Scientist: The target is a tautomerase cis-CaaD-like domain-containing protein from the Pleosporineae fungi, and the binder is a nanobody.

Target sequence: MPHYMVYHSCDISQQQYQAFASALTKLHCDLFSAPSAFVNITFLPSPSSSSTSTSSPTVHTFVGAHSHPTNFIHAHLRPRGPSNAPKLHTLVTTTMALWSEHIGTDSGRLDDVKALHNVFIFEDLVAGAEQGFVVPRAGGEGEWARENMGEFERREREGDEGMGRLVGELKAKMGE

Starting nanobody: EVQLVESGGGLVQAGGSLRLSCVASGITISDKVMAWYRQPPGNERDWVATIFAKVTFSADSVKGRFTVSRDNAKNTLYLQMNSLEPEDTATYYCWDGSGYIWGQGTLVTVSS

Predicted complex (target, then binder):
């Protein structure tokens, strides 16, 4: 249900995309008990310097009024209120550590092309729909899953592999 | 019920070392996000160090001096504190990120 937008000017391989996306998905689910099939991560590269095209860059970034390509993350989450501050702090700091583990560096330096310059959390996902389901309020995932399990299973029987993974995950948690 | 119990705090002279332990019951802490926080006297809780899966990291103020680890067989989180400074004086708390659970805290006092 969250959406992580990973904007990057550095080169990132497909293997790095997968490793970072898997780790960040697990982190989010650990912190917020969200179903993994509803965690969204989108990588948004700048125009590659290896391109032979004369096309204008699609992303222009300025820091302190100076042009600097950066790597940064915007996370859009459902509101959970101020008592959740330690989880949000952990999300920020651990995401920075996952970046240095899987993609780039931990320098934080503006002149390091592989540094993650910033991570900003937005508790602005007040309403939405995902995979044809209305998104529940934060904390309402359990009841939402029970109410929709029949539809999840119906779509699984019809060959929806994403619903099959969701059903398997939900049943494993119920067996705990 | 889920419980986190810290131990290992005490009085130590500057430059000394301590190892804090946090024993978890009611949950298995392997692969989960776990952290140490500290609350200096008269101040708010500050983040100290986090472990998540294979990744560990710490606040700049303790980097290179404090190391977080865990022993899955003992379901225990550790904080190794070296080169202690008077500014490290605080109550240290174990935190389970998934369940939003805090331990009771263990007091560390670093004398000059």
């Amino acid at each position: 249900m969250p959406h992580y937008m990973v904007y990057h000017s550095c080169d990132i391989s497909q293997q790095q995309y997968q490793a970072f996306a898997s780790a960040l998905t697990k982190l989010h689910c650990d912190l917020f008990s969200a179903p993994s099939a509803f965690v969204n991560i989108t990588f948004l590269p700048s125009p590659s310097s290896s391109s032979t095209s004369t096309s204008s860059p699609t992303v222009h970034t300025f820091v302190g009024a100076h042009s600097h390509p950066t790597n940064f993350i915007h996370a859009h989450l459902r509101p959970r209120g101020p008592s959740n501050a330690p989880k949000l702090h952990t999300l920020v700091t651990t995401t920075m550590a996952l970046w240095s583990e899987h993609i780039g560096t931990d320098s934080g330096r503006l002149d390091d092309v592989k540094a993650l310059h910033n991570v900003f959390i937005f508790e602005d996902l007040v309403a939405g729909a995902e995979q044809g389901f209305v998104v529940p309020r934060a904390g309402g995932e359990g009841e939402w899953a029970r109410e929709n399990m029949g539809e999840f299973e119906r779509r699984e029987r019809e060959g929806d592999e994403g619903m099959g993974r969701l059903v398997g995950e939900l049943k494993a948690k119920m067996g705990e | 019920e889920v419980q986190l119990v810290e131990s290992g705090g005490g009085l130590v002279q500057a430059g000394g070392s301590l190892r804090l332990s946090c024993v978890a019951s009611g949950i298995t802490i392997s692969d989960k996000v776990m952290a140490w926080y500290r609350q200096p006297p008269g101040n708010e809780r500050d983040w100290v160090a986090t472990i998540f899966a294979k990744v560990t990291f710490s606040a700049d103020s303790v980097k290179g001096r404090f190391t977080v680890s865990r022993d899955n067989a003992k379901n225990t989180l550790y904080l190794q504190m070296n080169s202690l400074e008077p500014e490290d004086t605080a109550t240290y708390y174990c935190w389970d990120g998934s369940g939003y659970i805090w331990g009771q805290g263990t007091l560390v006092t670093v004398s000059s």

Where is the site?

Colleague: On the target's helices, taking in K26, L27, D30 and L31 along one stretch and residues from P86 to E101 along another. Numbering runs sequentially along each chain, without an antibody scheme. All structures and binding outcomes here are computed predictions, not measurements.

Scientist: Binder D31 has a backbone hydrogen bond with target K26. F52 rests on target K26, L27, T94 and L98, F57 on T93, T94 and A97, and Y100 on S83, P86 and K87. Assume D31R, F52M, F57Y and Y100F are introduced. Is binding predicted to drop?

Colleague: Yes, sharply, and the candidate has no reliable placement on the target. Y100F removes the hydroxyl that could bond to the target's S83 backbone, but with everything changed together, no single edit takes the blame.

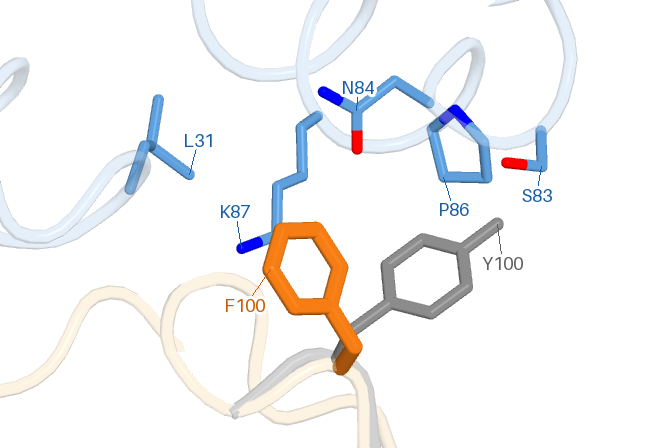
Y100F overlaid on the earlier pose near target S83, P86 and K87, with the old side chain gray, the new one orange and target residues blue. Dashes in these pictures mark polar contacts in a single prediction; the discussion ignores those that don't recur across predictions.

Scientist: Take F52Y alone, in CDR2, where the ring lies against target K26, L27, T94 and L98. How does it compare with the running best?

Colleague: It's predicted to bind far more weakly, with no dependable pose. The only addition is a hydroxyl, so I infer that this partly greasy patch has little room for extra length or polarity.

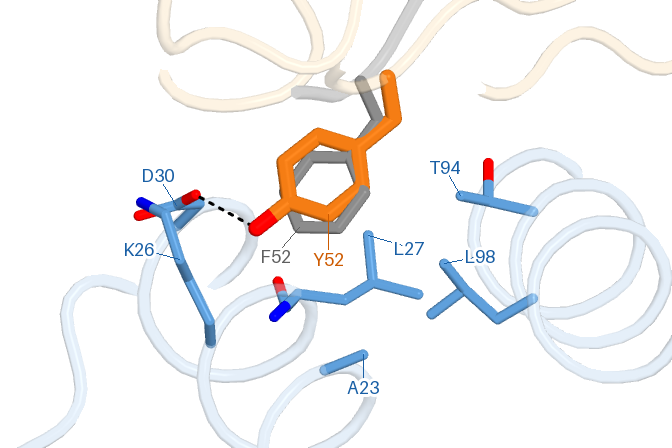
F52Y with target K26, L27, D30, T94 and L98.

Scientist: Binder V55, also in CDR2, leans on target E101. Does V55P show enhanced affinity?

Colleague: No, predicted affinity is greatly diminished, and the docking becomes uncertain. Proline restricts the backbone and removes its amide hydrogen, which may distort the loop that carries F52.

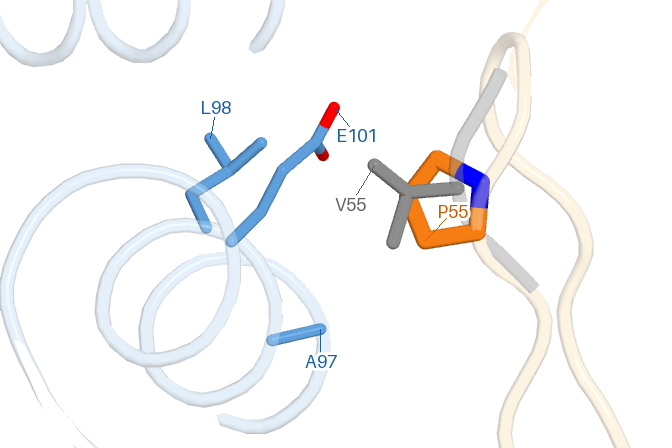
V55P with target A97, L98 and E101.

Scientist: In CDR3, W95 covers target P86, K87 and T90. With W95P, is binding predicted to drop?

Colleague: Yes, steeply, and no credible complex emerges. Proline can't replace the broad indole surface, and it may also disturb the strand leading into the loop.

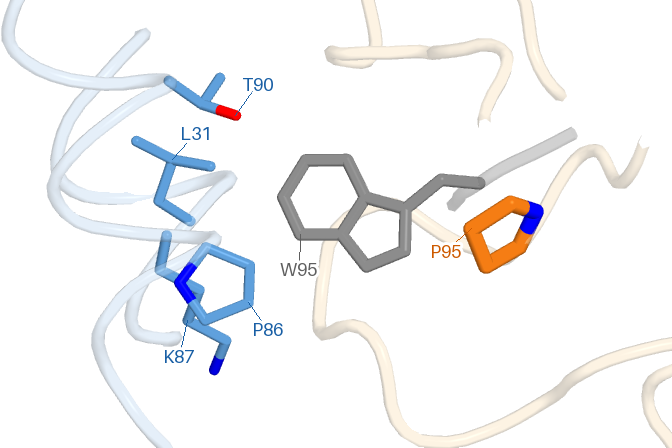
W95P with target L31, P86, K87 and T90.

Scientist: Binder D31 and S98 have backbone hydrogen bonds with target K26 and K87, respectively, while K32 grazes target D30 and T50 grazes T94. How does a candidate with D31K, K32N, T50S and S98Y compare?

Colleague: Its modelled binding is much weaker, and its position is unresolved. A lysine near target K26 could be repelled, or tyrosine could crowd CDR3, but these edits can't be separated.

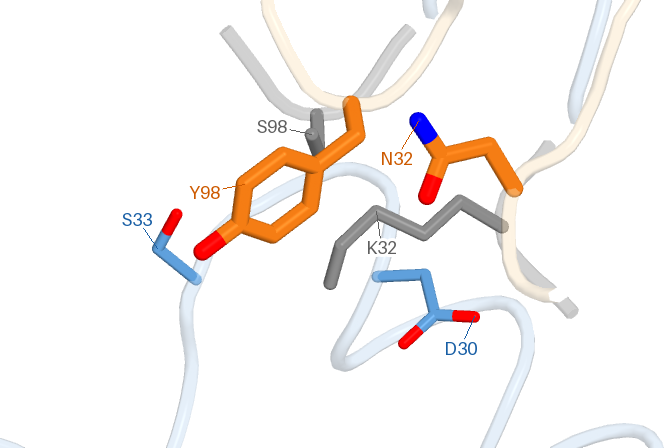
S98Y and K32N with target D30 and S33.

Scientist: Does S98G alone enhance affinity? That serine has the backbone bond with target K87.

Colleague: Yes, predicted affinity is enhanced, and this becomes the running best. G98 keeps the bond, binder K32 gains a salt bridge with target D30, and binder D31 settles against K26. Binder G97 loses its own bond to K87, and W102 leaves target P86. Glycine's small size and flexibility probably let the nanobody seat itself a little differently.

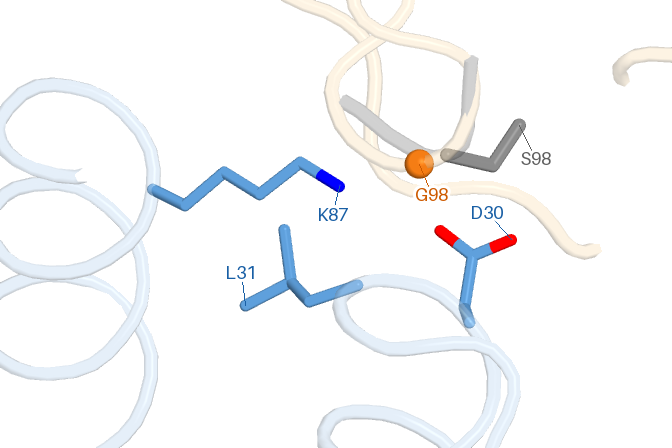
S98G with target D30, L31 and K87.

Scientist: So binder K32 now pairs with target D30. F52 and F57 still lie on the helices around target T94, and G97 skims L31 and K87. Assume K32Q, F52I, F57Y and G97D are added. Is a drop predicted?

Colleague: Yes, a large one, without a trustworthy pose. The candidate gives up the salt bridge's positive charge and the ring at 52, and puts an acid near the target's hydrophobic L31. Any of those could matter, as could F57Y.

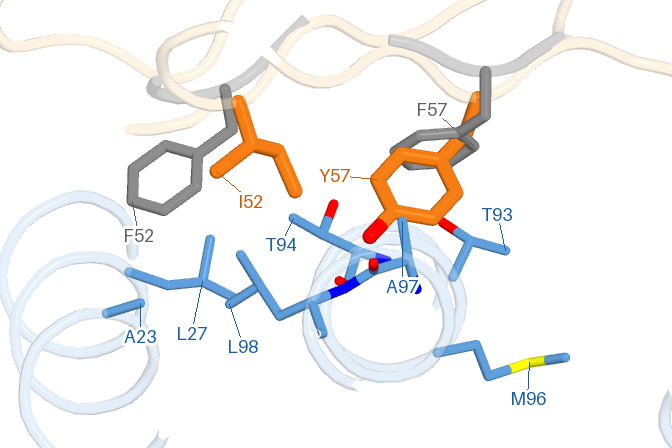
F52I and F57Y overlaid on the earlier pose, with target L27, T93, T94, A97 and L98.

Scientist: In CDR1, D31 rests against target K26. How does D31E compare with the running best?

Colleague: It's predicted to bind about equally, so the edit isn't kept. E31 only brushes target D30, while binder K54 picks up a salt bridge with target E101. The charge is unchanged, and the extra length appears to offer no net benefit.

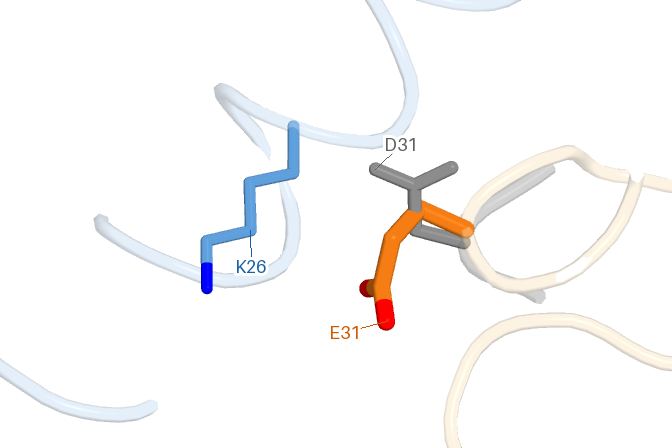
D31E with target K26.

Scientist: Binder T28 and K54 have no lasting target contact in the running best. G97 skims target L31 and K87, and Y100 lies on P86 and K87 and bonds to the S83 backbone. Do T28I, K54R, G97V and Y100N together enhance affinity?

Colleague: Yes, the prediction improves, and all of them carry forward. V97 nestles against target L31, K87 and T90, R54 forms a salt bridge with E101, and binder V55 reaches L98. I28 and N100 make no stable contact, and binder D31, V33 and W95 lose touch with target K26, L27 and K87, respectively. The new packing and charge pair plausibly outweigh the losses, though neither is isolated.

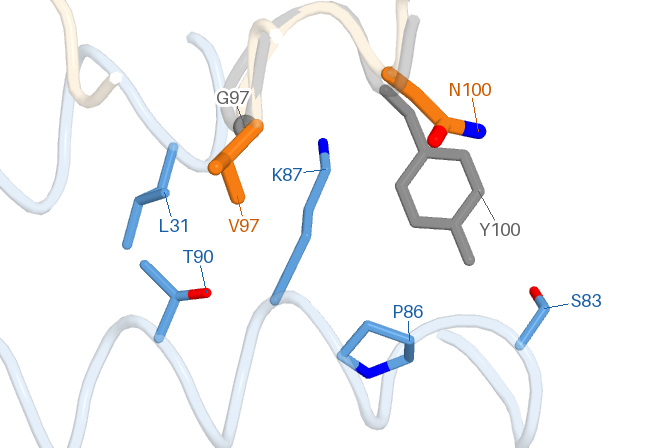
G97V and Y100N with target L31, S83, P86, K87 and T90.

Scientist: On this background, binder D31 only brushes target D30. With D31E here, is binding predicted to drop?

Colleague: No, it's predicted to stay level, and the running best stands. E31 makes the same glancing contact, which suggests a peripheral position where either acid will do.

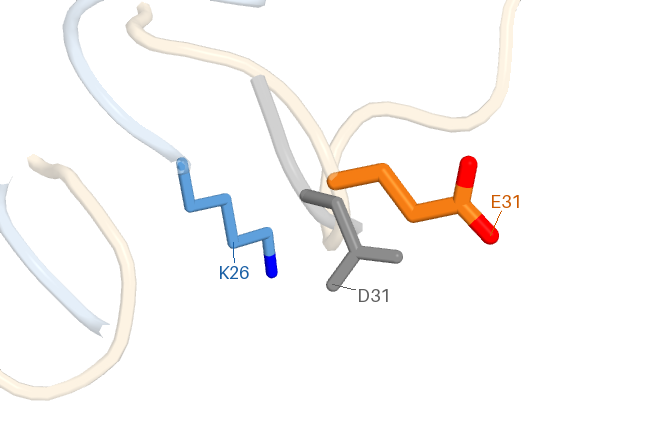
D31E with target K26.

Scientist: Consider D31N, F52I, R54L and F57W. Binder D31 is marginal near target D30, F52 sits by L27 and L98, R54 pairs with E101, and F57 covers T93, T94 and A97. How does that candidate compare?

Colleague: Predicted binding is far weaker, and the pose is indeterminate. Leucine can't form the salt bridge, isoleucine lacks the flat ring, and tryptophan adds bulk against the helix. Their individual shares are unknown.

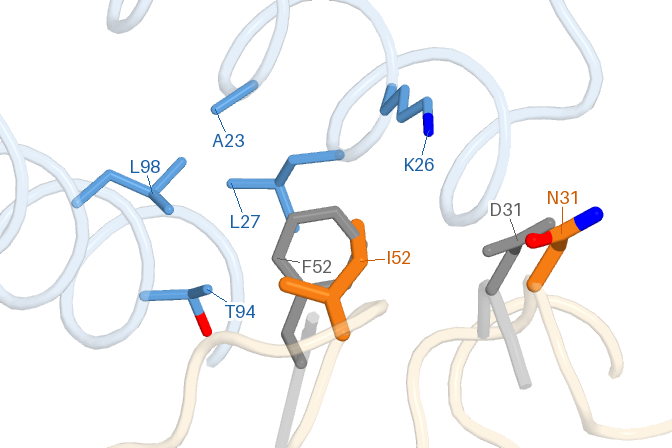
F52I and D31N with target A23, K26, L27, T94 and L98.

Scientist: Binder V33 touches target L31 and has a backbone hydrogen bond with D30. Does V33H enhance affinity?

Colleague: No, it's greatly diminished in the prediction. Yet H33 keeps those contacts, reaches target L27, and hydrogen bonds to T90 and T94, while binder V97 loses K87. The contacts alone don't explain such a fall. Perhaps burying a larger, polar ring beside leucines costs more than the bonds repay.

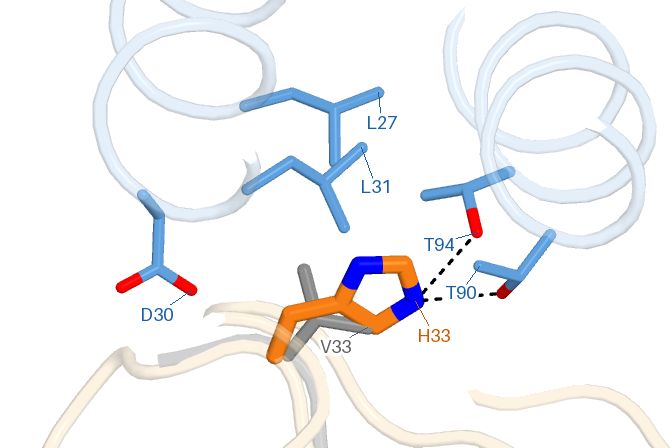
V33H with target L27, D30, L31, T90 and T94.

Scientist: Binder F57 spreads over target T93, T94 and A97. Assume F57A is introduced. Is binding predicted to drop?

Colleague: No, it's predicted to rise, giving a new running best. A57 touches only T93, and the binder's framework W47 regains contact with that same threonine. I infer that the ring is bulkier than this spot needs, and that removing it lets the neighboring surface fit more closely.

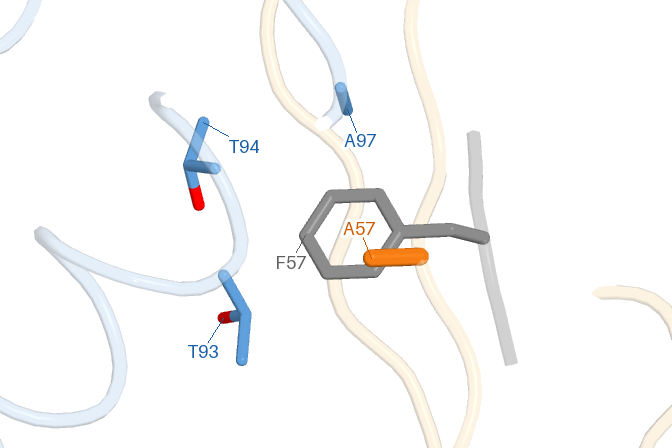
F57A with target T93, T94 and A97.

Scientist: Binder S30 and A53 have no regular target contact, D31 brushes target D30, and A57 meets T93. How does S30K, D31E, A53L and A57V compare as a set?

Colleague: It's expected to bind much as the running best does, and isn't adopted. E31 forms a salt bridge with target K26, L53 grazes A23 and K26, V57 keeps T93, and K30 stays clear. Valine seems tolerable at 57 in this company, and a new salt bridge doesn't guarantee a gain.

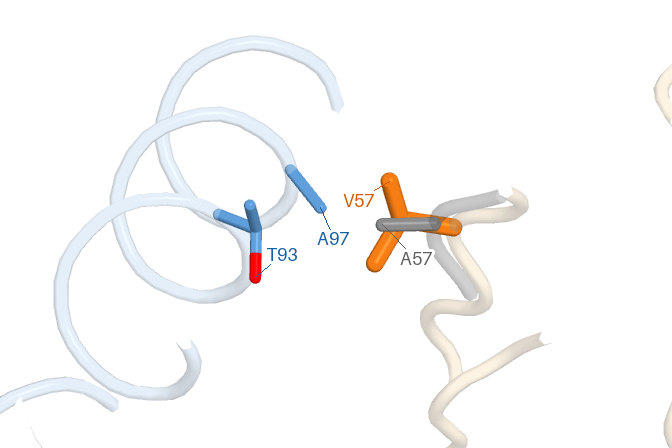
A57V with target T93 and A97.

Scientist: Binder V55 now sits against target A97, L98 and E101. Does V55L enhance affinity?

Colleague: No, predicted affinity is diminished, so valine stays. L55 touches the same residues, but binder F52 loses target L98, R54 loses its bridge to E101, and A57 loses T93. The longer side chain probably props CDR2 away from the helix.

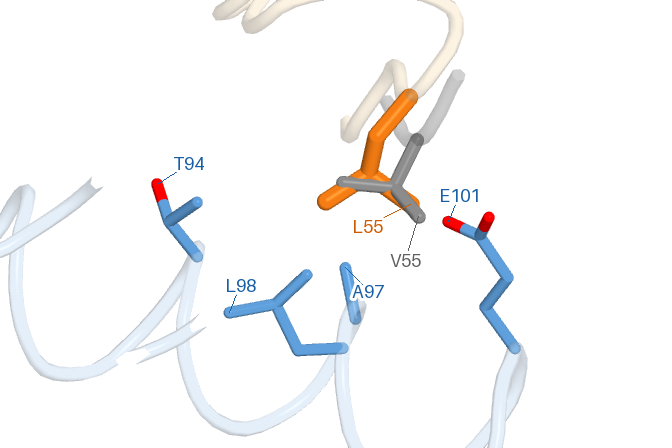
V55L with target T94, A97, L98 and E101.

Scientist: Binder F52 lies on target K26, L27, T94 and L98, and T56 skims A97. V97 meets L31, K87 and T90, and G98 has its backbone bond with K87. With F52Y, T56P, V97P and G98I, is a drop predicted?

Colleague: Yes, a severe one. Y52 hydrogen bonds to target D30 and the K26 and L27 backbone, but leaves L98. P56 still skims A97, P97 retains only T90, and I98 trades the K87 bond for contact with D30. Binder K32 and V33 lose their bonds to D30. F52Y is predicted to be damaging alone, so it may contribute, but the CDR3 edits are suspects too.

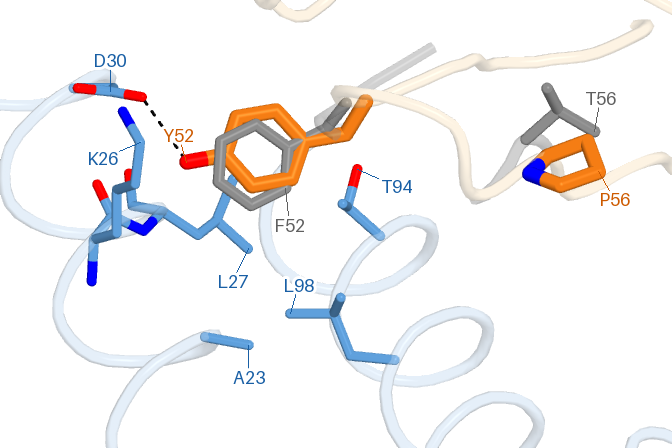
F52Y and T56P with target K26, L27, D30, T94 and L98.

Scientist: Binder T56 makes only that light contact with target A97. How does T56S compare?

Colleague: Modelled binding is about the same, and threonine stays. S56 skims A97 too, although binder A57 loses target T93. The threonine methyl appears to matter little.

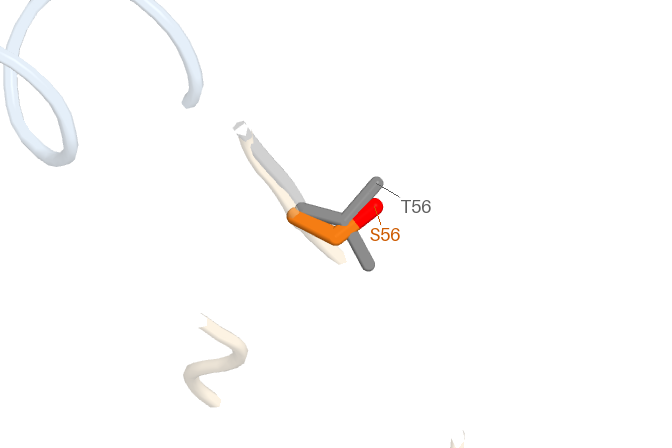
T56S, with no target residue close enough to be drawn.

Scientist: Which design comes out best overall?

Colleague: The one carrying T28I, K54R, F57A, G97V, S98G and Y100N. It's predicted to bind far better than the start, with a confidently modelled interface.

Final nanobody: EVQLVESGGGLVQAGGSLRLSCVASGIIISDKVMAWYRQPPGNERDWVATIFARVTASADSVKGRFTVSRDNAKNTLYLQMNSLEPEDTATYYCWDVGGNIWGQGTLVTVSS

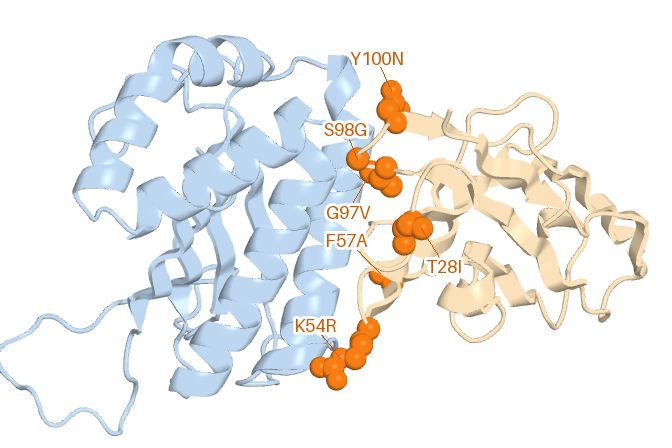
The final complex, with the target pale blue, the binder pale orange and side chains that differ from the start as orange spheres.

Scientist: What does this target want from a binder?

Colleague: The predictions favor a close, mostly hydrophobic fit flanked by charge pairs. Binder F52 supplies a plain aromatic ring against target L27, T94 and L98, and W95 a broad one against P86, while W47 covers H89 and T93. Compact valines suit binder 33 and 97 around target L31, and binder 55 by A97 and L98. Positive side chains at binder 32 and 54 meet target D30 and E101, though neither is tested alone.

Small residues are favored in two places: alanine at binder 57 over target T93, and glycine at 98, whose backbone bonds to target K87. Binder 31 accepts either acid, and 56 accepts serine or threonine. The predictions argue against tyrosine at 52, histidine at 33, leucine at 55, and proline at 55 or 95, and against adding contacts at the expense of the existing fit.